Tuning a nanobody against a nucleotidyltransferase domain

The target is a bacterial polymerase beta nucleotidyltransferase domain-containing protein: MNKIIYLISTHINIFELFTEVYIFGSIVKNSEFPNDIDLLLVYEEYTKEIENEKNIIDEFLATLFKLEIDITLLSEKELMQTNFLEKISFNYQKLK

The starting nanobody, numbered sequentially along its chain: QVQLQESGGGLVQAGGSLRLSCAASGSISNAYRVGWYRQAPGKQRELVAAILSEVLIAYANSVKGRFTISRDNAANTVYLQMNSLKPEDTAVYYCNVVLSLGPRRLAYYWGQGTQVTVSS

Here is the predicted structure of the unmutated complex.
């Protein structure tokens, strides 16, 4: 298992406000030397706290791993309607 | 409900040190996150340091190596040790505690703020 994915998984509670969390992109496809960390955070209903928590997680993970963090936010409804997971060819690991 | 009171701010010359304290009116031992933010005049409030999940610590790039966040759960207190202070660190510093109220529910508590002024 990639060390970054393992560390995030063991501290999954940092994503308390989100119903689902996916990691995708280069870290999943070619895990040895990823260029960045791509996350999909899924929420049920938008609140101001969702945006605030996304920004805190972004800064925290960027600091921890010294990599660019690319966070995509979707509601559960948007996740279904956009077919996002299909568009990334199901190349992801679901963390939560 | 948790009340937070910061102390330890003041005027200090560049290169100096200050230690901020944040006393909580209730237990913080199971806090979801504790942290320090700051706001300079005309700027947005920004994260300085946070402890997430009790063990994960983040620092803003501008303070890494100079500031250290810690907490004393028995004393219900969060600390920020600020060394090698620069005029750019001048701001009101706010303590923040976040508690989990259950699945996908967080409660955010803020202190009143303490002024830190770093003269050149």
């Amino acid at each position: 298992m990639n060390k970054i994915i393992y560390l995030i998984s063991t501290h999954i509670n940092i994503f308390e406000l989100f119903t689902e969390v996916y990691i995708f992109g280069s870290i999943v496809k070619n895990s040895e030397f990823p260029n960045d960390i791509d996350l999909l955070l899924v929420y049920e209903e938008y609140t101001k706290e969702i945006e605030n928590e996304k920004n805190i997680i972004d800064e925290f993970l960027a600091t921890l791993f010294k990599l660019e963090i690319d966070i995509t936010l979707l509601s559960e409804k948007e996740l279904m309607q956009t077919n996002f997971l299909e568009k990334i060819s199901f190349n992801y690991q679901k963390l939560k | 409900q948790v009340q937070l009171q910061e102390s330890g701010g003041g005027l200090v010359q560049a290169g100096g040190s200050l230690r901020l304290s944040c006393a909580a009116s209730g237990s913080i031992s199971n806090a979801y996150r504790v942290g320090w933010y700051r706001q300079a005049p005309g700027k947005q409030r920004e994260l300085v340091a946070a402890i997430l999940s009790e063990v994960l610590i983040a620092y803003a790039n501008s303070v890494k190596g100079r500031f250290t966040i810690s907490r004393d759960n028995a004393a219900n207190t969060v600390y920020l040790q600020m060394n090698s202070l620069k005029p750019e660190d001048t701001a009101v510093y706010y303590c923040n505690v976040v508690l989990s109220l259950g699945p996908r529910r967080l409660a955010y508590y803020w202190g009143q703020g303490t002024q830190v002024t770093v003269s050149s």

Every structure and binding outcome here comes from computation, and none has been measured.

1. Q: With leucine in place of the nanobody's Tyr32, proline for Arg33, alanine for Gly102 and asparagine for Tyr108, is predicted binding better, worse or the same? A: Far worse, with no reliable pose. Before, CDR1's Tyr32 hydrogen-bonds to the target backbone at Asn13, Ile14 and Glu16, while Arg33 and CDR3's Tyr108 both engage the target's Glu53. Removing these polar groups together is the likely cost. The start remains the working design.

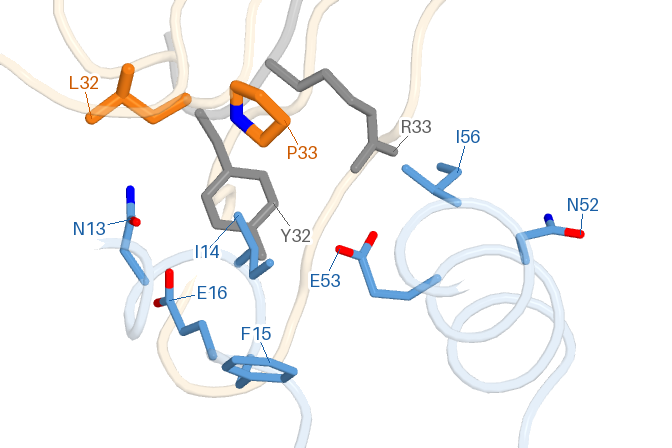
Leu32 and Pro33 near target Asn13, Glu16 and Glu53, with old side chains gray, new ones orange and target residues blue. Each close-up shows one of several predicted models, with close polar atoms joined by dashes; the text goes by what most predictions agree on, which may be fewer bonds.

2. Q: How does a variant with tryptophan in place of Ile57 and lysine in place of Ser100 bind? A: More tightly, the prediction says. In CDR3, Ser100 has no steady contact, whereas lysine reaches the target's Glu16 and forms a salt bridge. That seems the likelier contributor, since either residue at CDR2's position 57 only grazes target Phe60. Both substitutions join the working design.

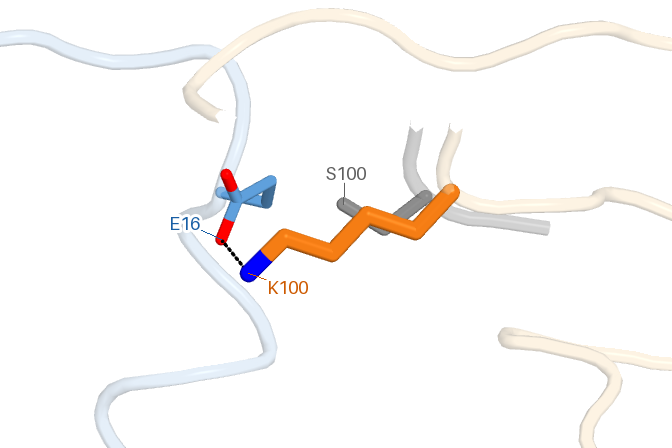
Lysine replacing Ser100, beside target Glu16.

3. Q: Would tyrosine in place of Leu52 and tryptophan in place of Arg104 be an upgrade? A: No, a predicted downgrade. In CDR2, tyrosine adds target Ile56 to leucine's contact with Ile14. In CDR3, tryptophan keeps the backbone hydrogen bond to target Glu16 but loses touch with Leu17. Rigid rings may fit these spots poorly.

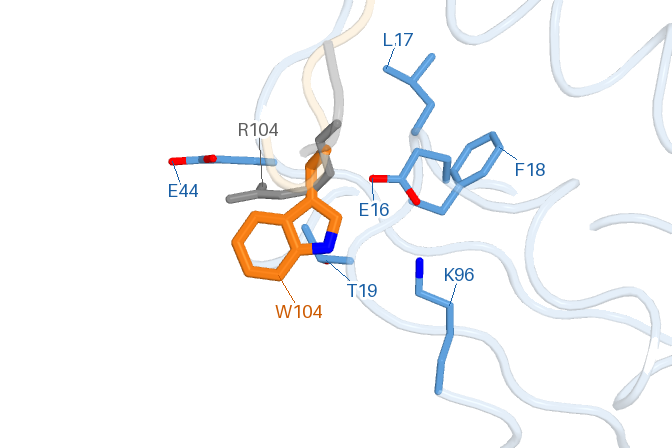
Tryptophan replacing Arg104, near target Glu16, Leu17 and Thr19.

4. Q: Which way does binding move with valine in place of Ala31, isoleucine for Trp57, serine for Lys100 and asparagine for Arg104? A: Sharply downward, as modelled. Asparagine adds hydrogen bonds to the target backbone at Glu16 and Phe18 but gives up packing on Leu17 and Thr19, and the lysine's salt bridge disappears. The new bonds apparently cannot compensate.

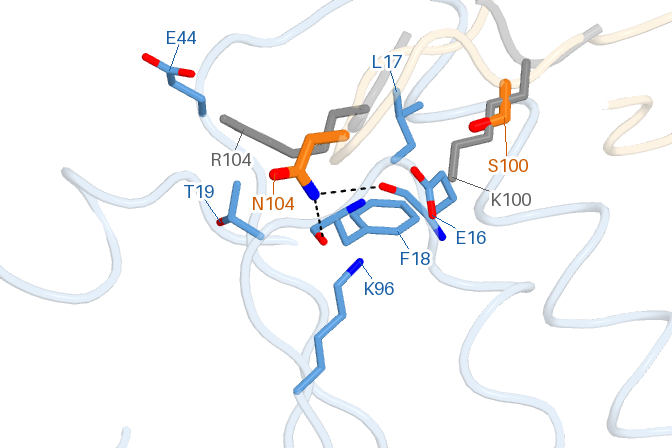
Asn104 and Ser100 near target Glu16, Leu17, Phe18 and Thr19.

5. Q: I'm considering lysine in place of Arg33, isoleucine for Leu56, leucine for Tyr59 and serine for Tyr108. Does it bind better or worse? A: Much worse in the prediction, which finds no dependable pose. Lysine keeps the charge that pairs with target Glu53, but serine probably cannot reach that acid as tyrosine does. CDR2's contacts with target His11, Phe60 and Thr63 are also at stake, so the cause is unclear.

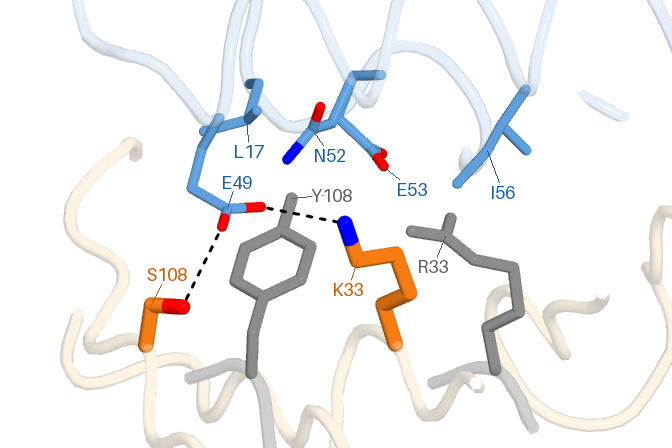
Lys33 and Ser108 near target Glu49, Glu53 and Ile56.

6. Q: Is methionine in place of Leu52, with glycine for Glu54 and leucine for Arg104, better, worse or the same? A: Better, by prediction. Flexible methionine touches target Phe60 as well as Ile14, and leucine preserves arginine's contacts with Glu16, Leu17 and Thr19. Position 54 makes no steady contact, though shedding a negative charge may help near so many target acids. The nanobody's Ser53 also gains a hydrogen bond to target Asn13. All three substitutions carry forward.

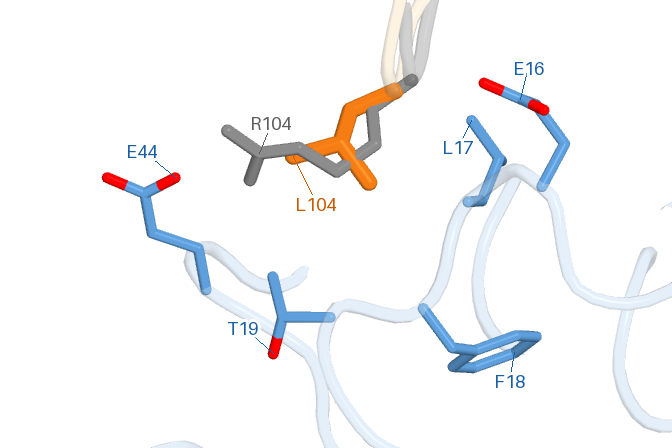
Leucine replacing Arg104, beside target Glu16, Leu17 and Thr19.

7. Q: How does binding compare with phenylalanine in place of Met52, glycine for Leu104 and lysine for Arg105? A: It is expected to be weaker than the working design's. Phenylalanine adds contact with target Ile56, but glycine has no side chain to lay against Leu17 and Thr19, a plausible cost. Lysine loses arginine's faint touch on the target.

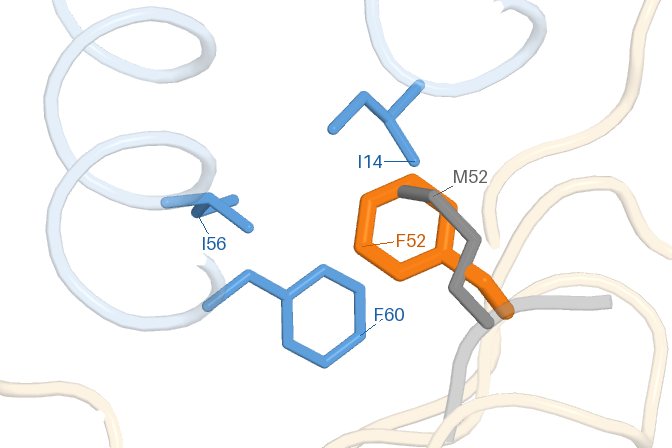
Phenylalanine replacing Met52, among target Ile14, Ile56 and Phe60.

8. Q: Suppose we put asparagine in place of Tyr32, serine for Ile51 and leucine for Arg105. An upgrade? A: No, a computed downgrade. Of tyrosine's three backbone partners on the target, the shorter asparagine keeps only Asn13, and the ring's packing is gone. That probably outweighs new contacts elsewhere with target Glu59, Phe60 and Thr63. Positions 51 and 105 hardly participate.

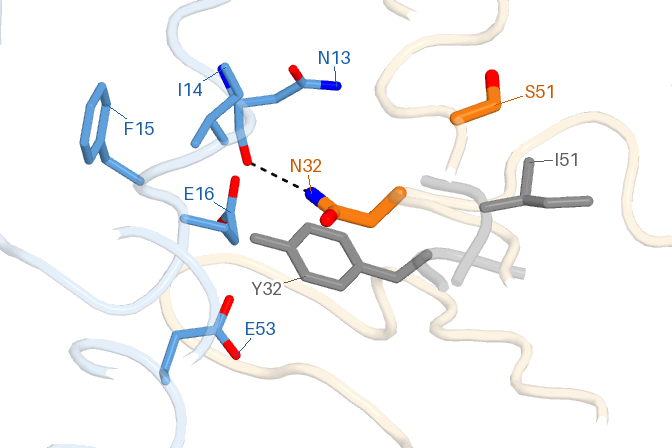
Asn32 and Ser51, shown with target Asn13, Ile14 and Glu16.

9. Q: Where does binding go with valine in place of both Met52 and Leu56, isoleucine for Leu106 and phenylalanine for Tyr108? A: Steeply down, and the prediction settles on no trustworthy pose. The shorter valines may fall short of target Phe60, and phenylalanine lacks the hydroxyl that bonds to Glu53. Isoleucine also reshapes a side chain resting on target Glu16 and Leu17.

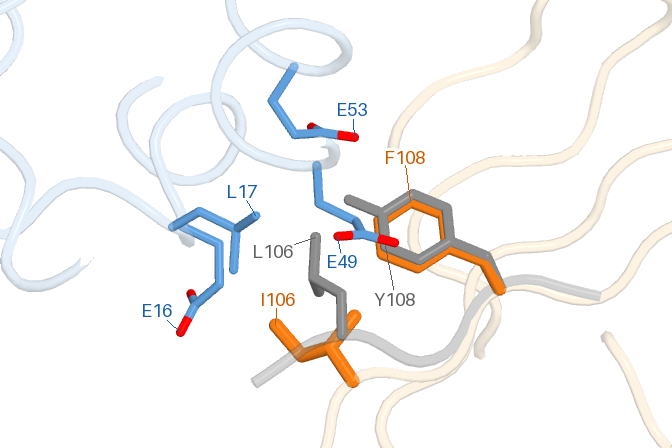
Phe108 and Ile106 laid onto the earlier design's pose, near target Glu16, Leu17, Glu49 and Glu53.

10. Q: Would an order with tyrosine in place of Ala58 and tryptophan in place of Leu104 bind better or worse? A: Far worse, as predicted. Both rings keep their predecessors' partners: target Glu59 and Phe60 for CDR2's position 58, and Glu16, Leu17 and Thr19 for 104. But the nanobody's Arg33 leaves target Ile56 and its Met52 leaves Phe60, suggesting that the bulk displaces other contacts.

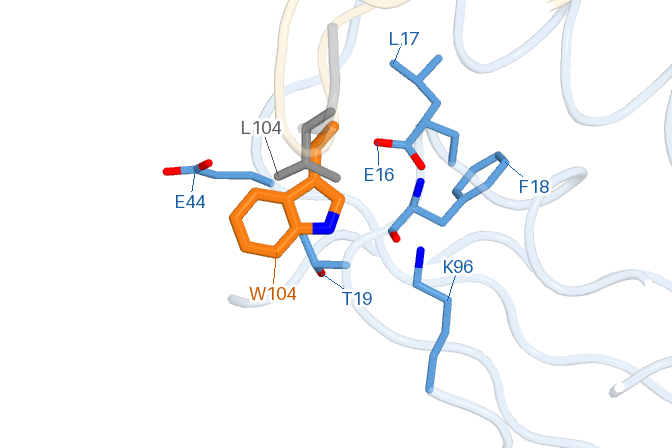
Tryptophan replacing Leu104, near target Glu16, Leu17 and Thr19.

11. Q: Is arginine in place of Tyr32, with phenylalanine for Ser53, lysine for Pro103 and glycine for Tyr108, better, worse or the same? A: Predicted to be much worse, with no convincing pose. Both hydrogen-bonding tyrosines go, along with the serine hydroxyl near target Asn13. Added positive charge seems no replacement for those contacts.

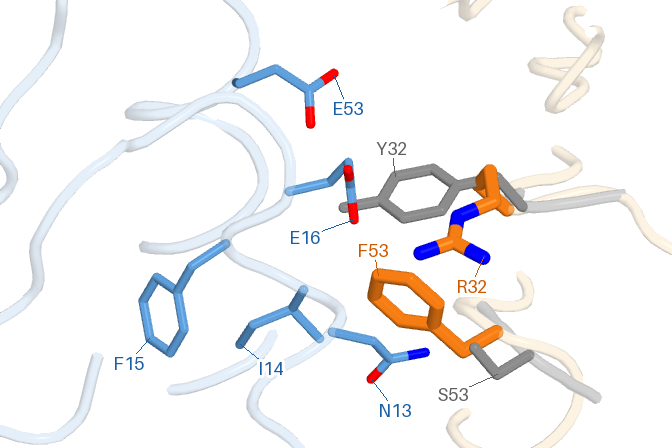
Arg32 and Phe53 laid onto the earlier design's pose, near target Asn13, Ile14 and Glu16.

12. Q: How does the nanobody bind with leucine in place of Ala31, methionine for Val34, glycine for Val55 and lysine for Arg105? A: More tightly, according to the prediction, though the contacts don't explain why. The first three, in CDR1 and CDR2, make no steady contact, and lysine brushes target Glu16 and Leu17 just as arginine does. The nanobody's Ser53 even loses its bond to target Asn13. All four enter the working design.

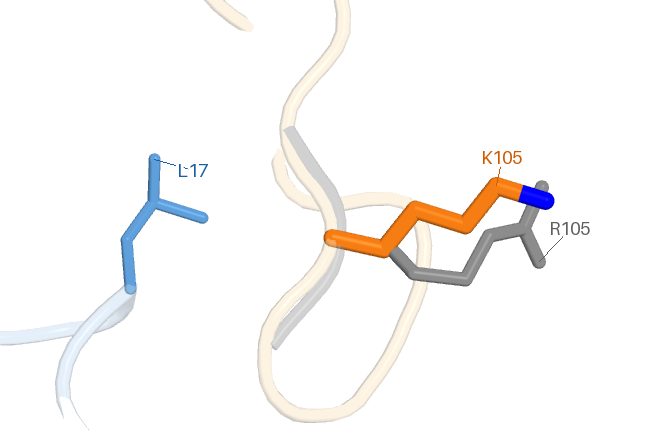
Lysine replacing Arg105, near target Leu17.

13. Q: Would tyrosine in place of Leu56, phenylalanine for Tyr59 and glycine for Tyr108 be an upgrade? A: No, a large predicted downgrade. Tyrosine keeps target His11 and Phe60 but misses Leu64, and position 59 loses its backbone hydrogen bond to Thr63. Glycine abandons target Glu49 and Glu53 altogether, so the grip appears to loosen in several places.

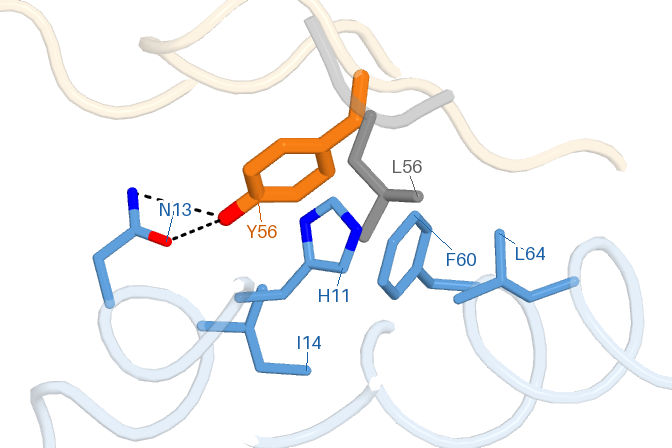
Tyrosine replacing Leu56, near target His11, Phe60 and Leu64.

14. Q: In which direction do histidine in place of Tyr32, serine for Ala58 and phenylalanine for Tyr108 take binding? A: A long way down, in the model. Histidine only skims the target loop that tyrosine bonds to, and phenylalanine still packs on Glu49 but cannot hydrogen-bond to Glu53. Serine's new bonds to target Glu59 and Thr63 apparently fail to cover those losses.

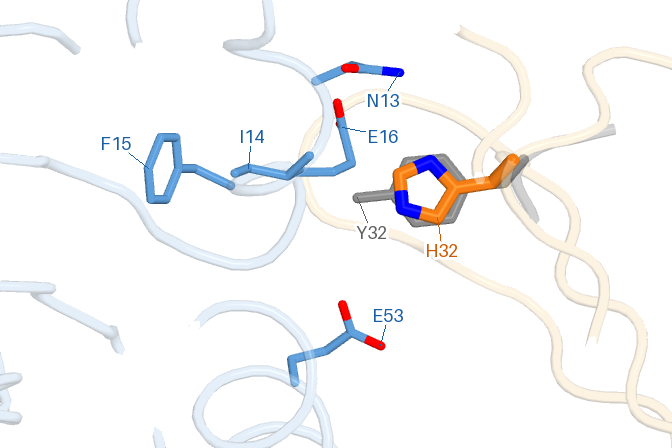
Histidine replacing Tyr32, near target Asn13, Ile14 and Glu16.

15. Q: I'm weighing phenylalanine in place of Tyr32 with methionine in place of Leu106. Better or worse? A: Worse; predicted binding drops. Phenylalanine keeps the packing on target Asn13 and Glu16 but loses the backbone hydrogen bonds. Methionine retains leucine's contacts and adds target Glu53, leaving the missing hydroxyl as the main suspect.

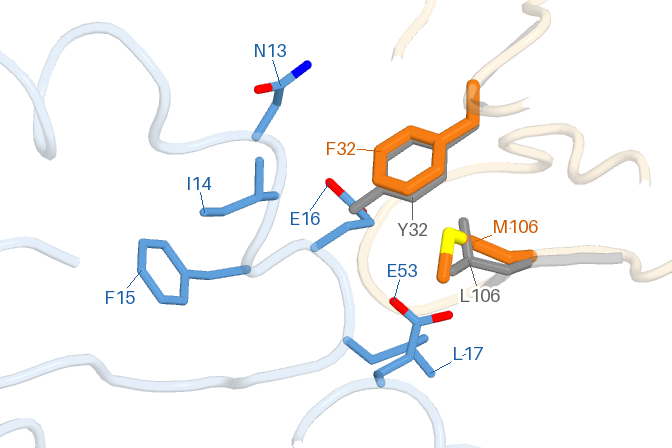
Phe32 and Met106 near target Asn13, Glu16, Leu17 and Glu53.

16. Q: Is valine in place of Met52, with tyrosine in place of Ala58, better, worse or the same? A: Far worse, by computation. Valine loses target Phe60 and scarcely reaches Ile14. Tyrosine gains a hydrogen bond to Glu59 and packing on Thr63, but the nanobody's Arg33, Leu47 and Leu56 each lose a contact along that target helix, again suggesting crowding.

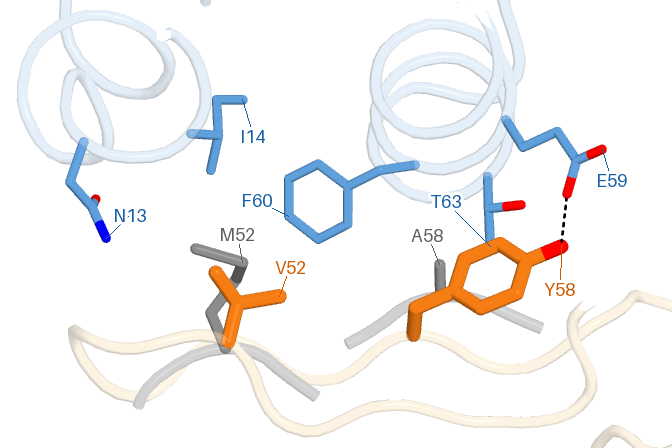
Tyr58 and Val52 near target Ile14, Glu59, Phe60 and Thr63.

The best design comes from round 12 and is predicted to bind far better than the start, with a confidently modelled interface: QVQLQESGGGLVQAGGSLRLSCAASGSISNLYRMGWYRQAPGKQRELVAAIMSGGLWAYANSVKGRFTISRDNAANTVYLQMNSLKPEDTAVYYCNVVLKLGPLKLAYYWGQGTQVTVSS

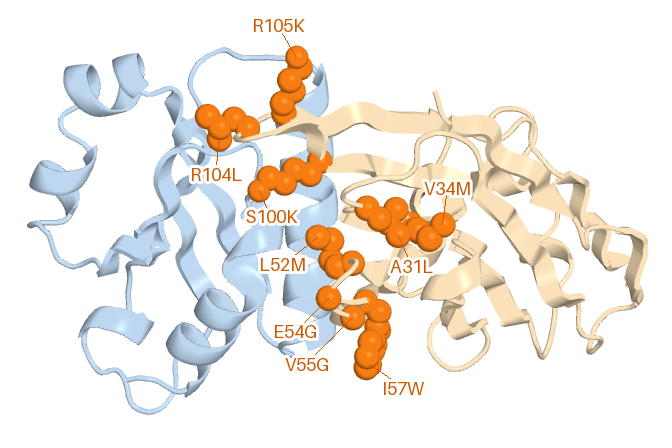
The final complex, target pale blue and nanobody pale orange, with side chains that differ from the start as orange spheres.

It carries Trp57 and Lys100 from round 2; Met52, Gly54 and Leu104 from round 6; and Leu31, Met34, Gly55 and Lys105 from round 12. No round isolates one substitution, so each position's role remains an inference.

What does this target want? The predictions favor tyrosine at nanobody position 32, bonding to the target backbone at Asn13, Ile14 and Glu16, and both Arg33 and Tyr108 facing the target's Glu53. Every variant replacing either tyrosine fares worse. Around target Glu16, Leu17 and Thr19, they favor Lys100 for a salt bridge and Leu104 and Leu106 for packing. Against the target's hydrophobic patch of Ile14, Phe60 and Leu64, they favor flexible Met52 and Leu56, with a small Ala58 alongside. They argue against aromatic rings at nanobody positions 52, 56, 58 and 104, against shrinking 52 or 104, and against trading established packing for extra hydrogen bonds.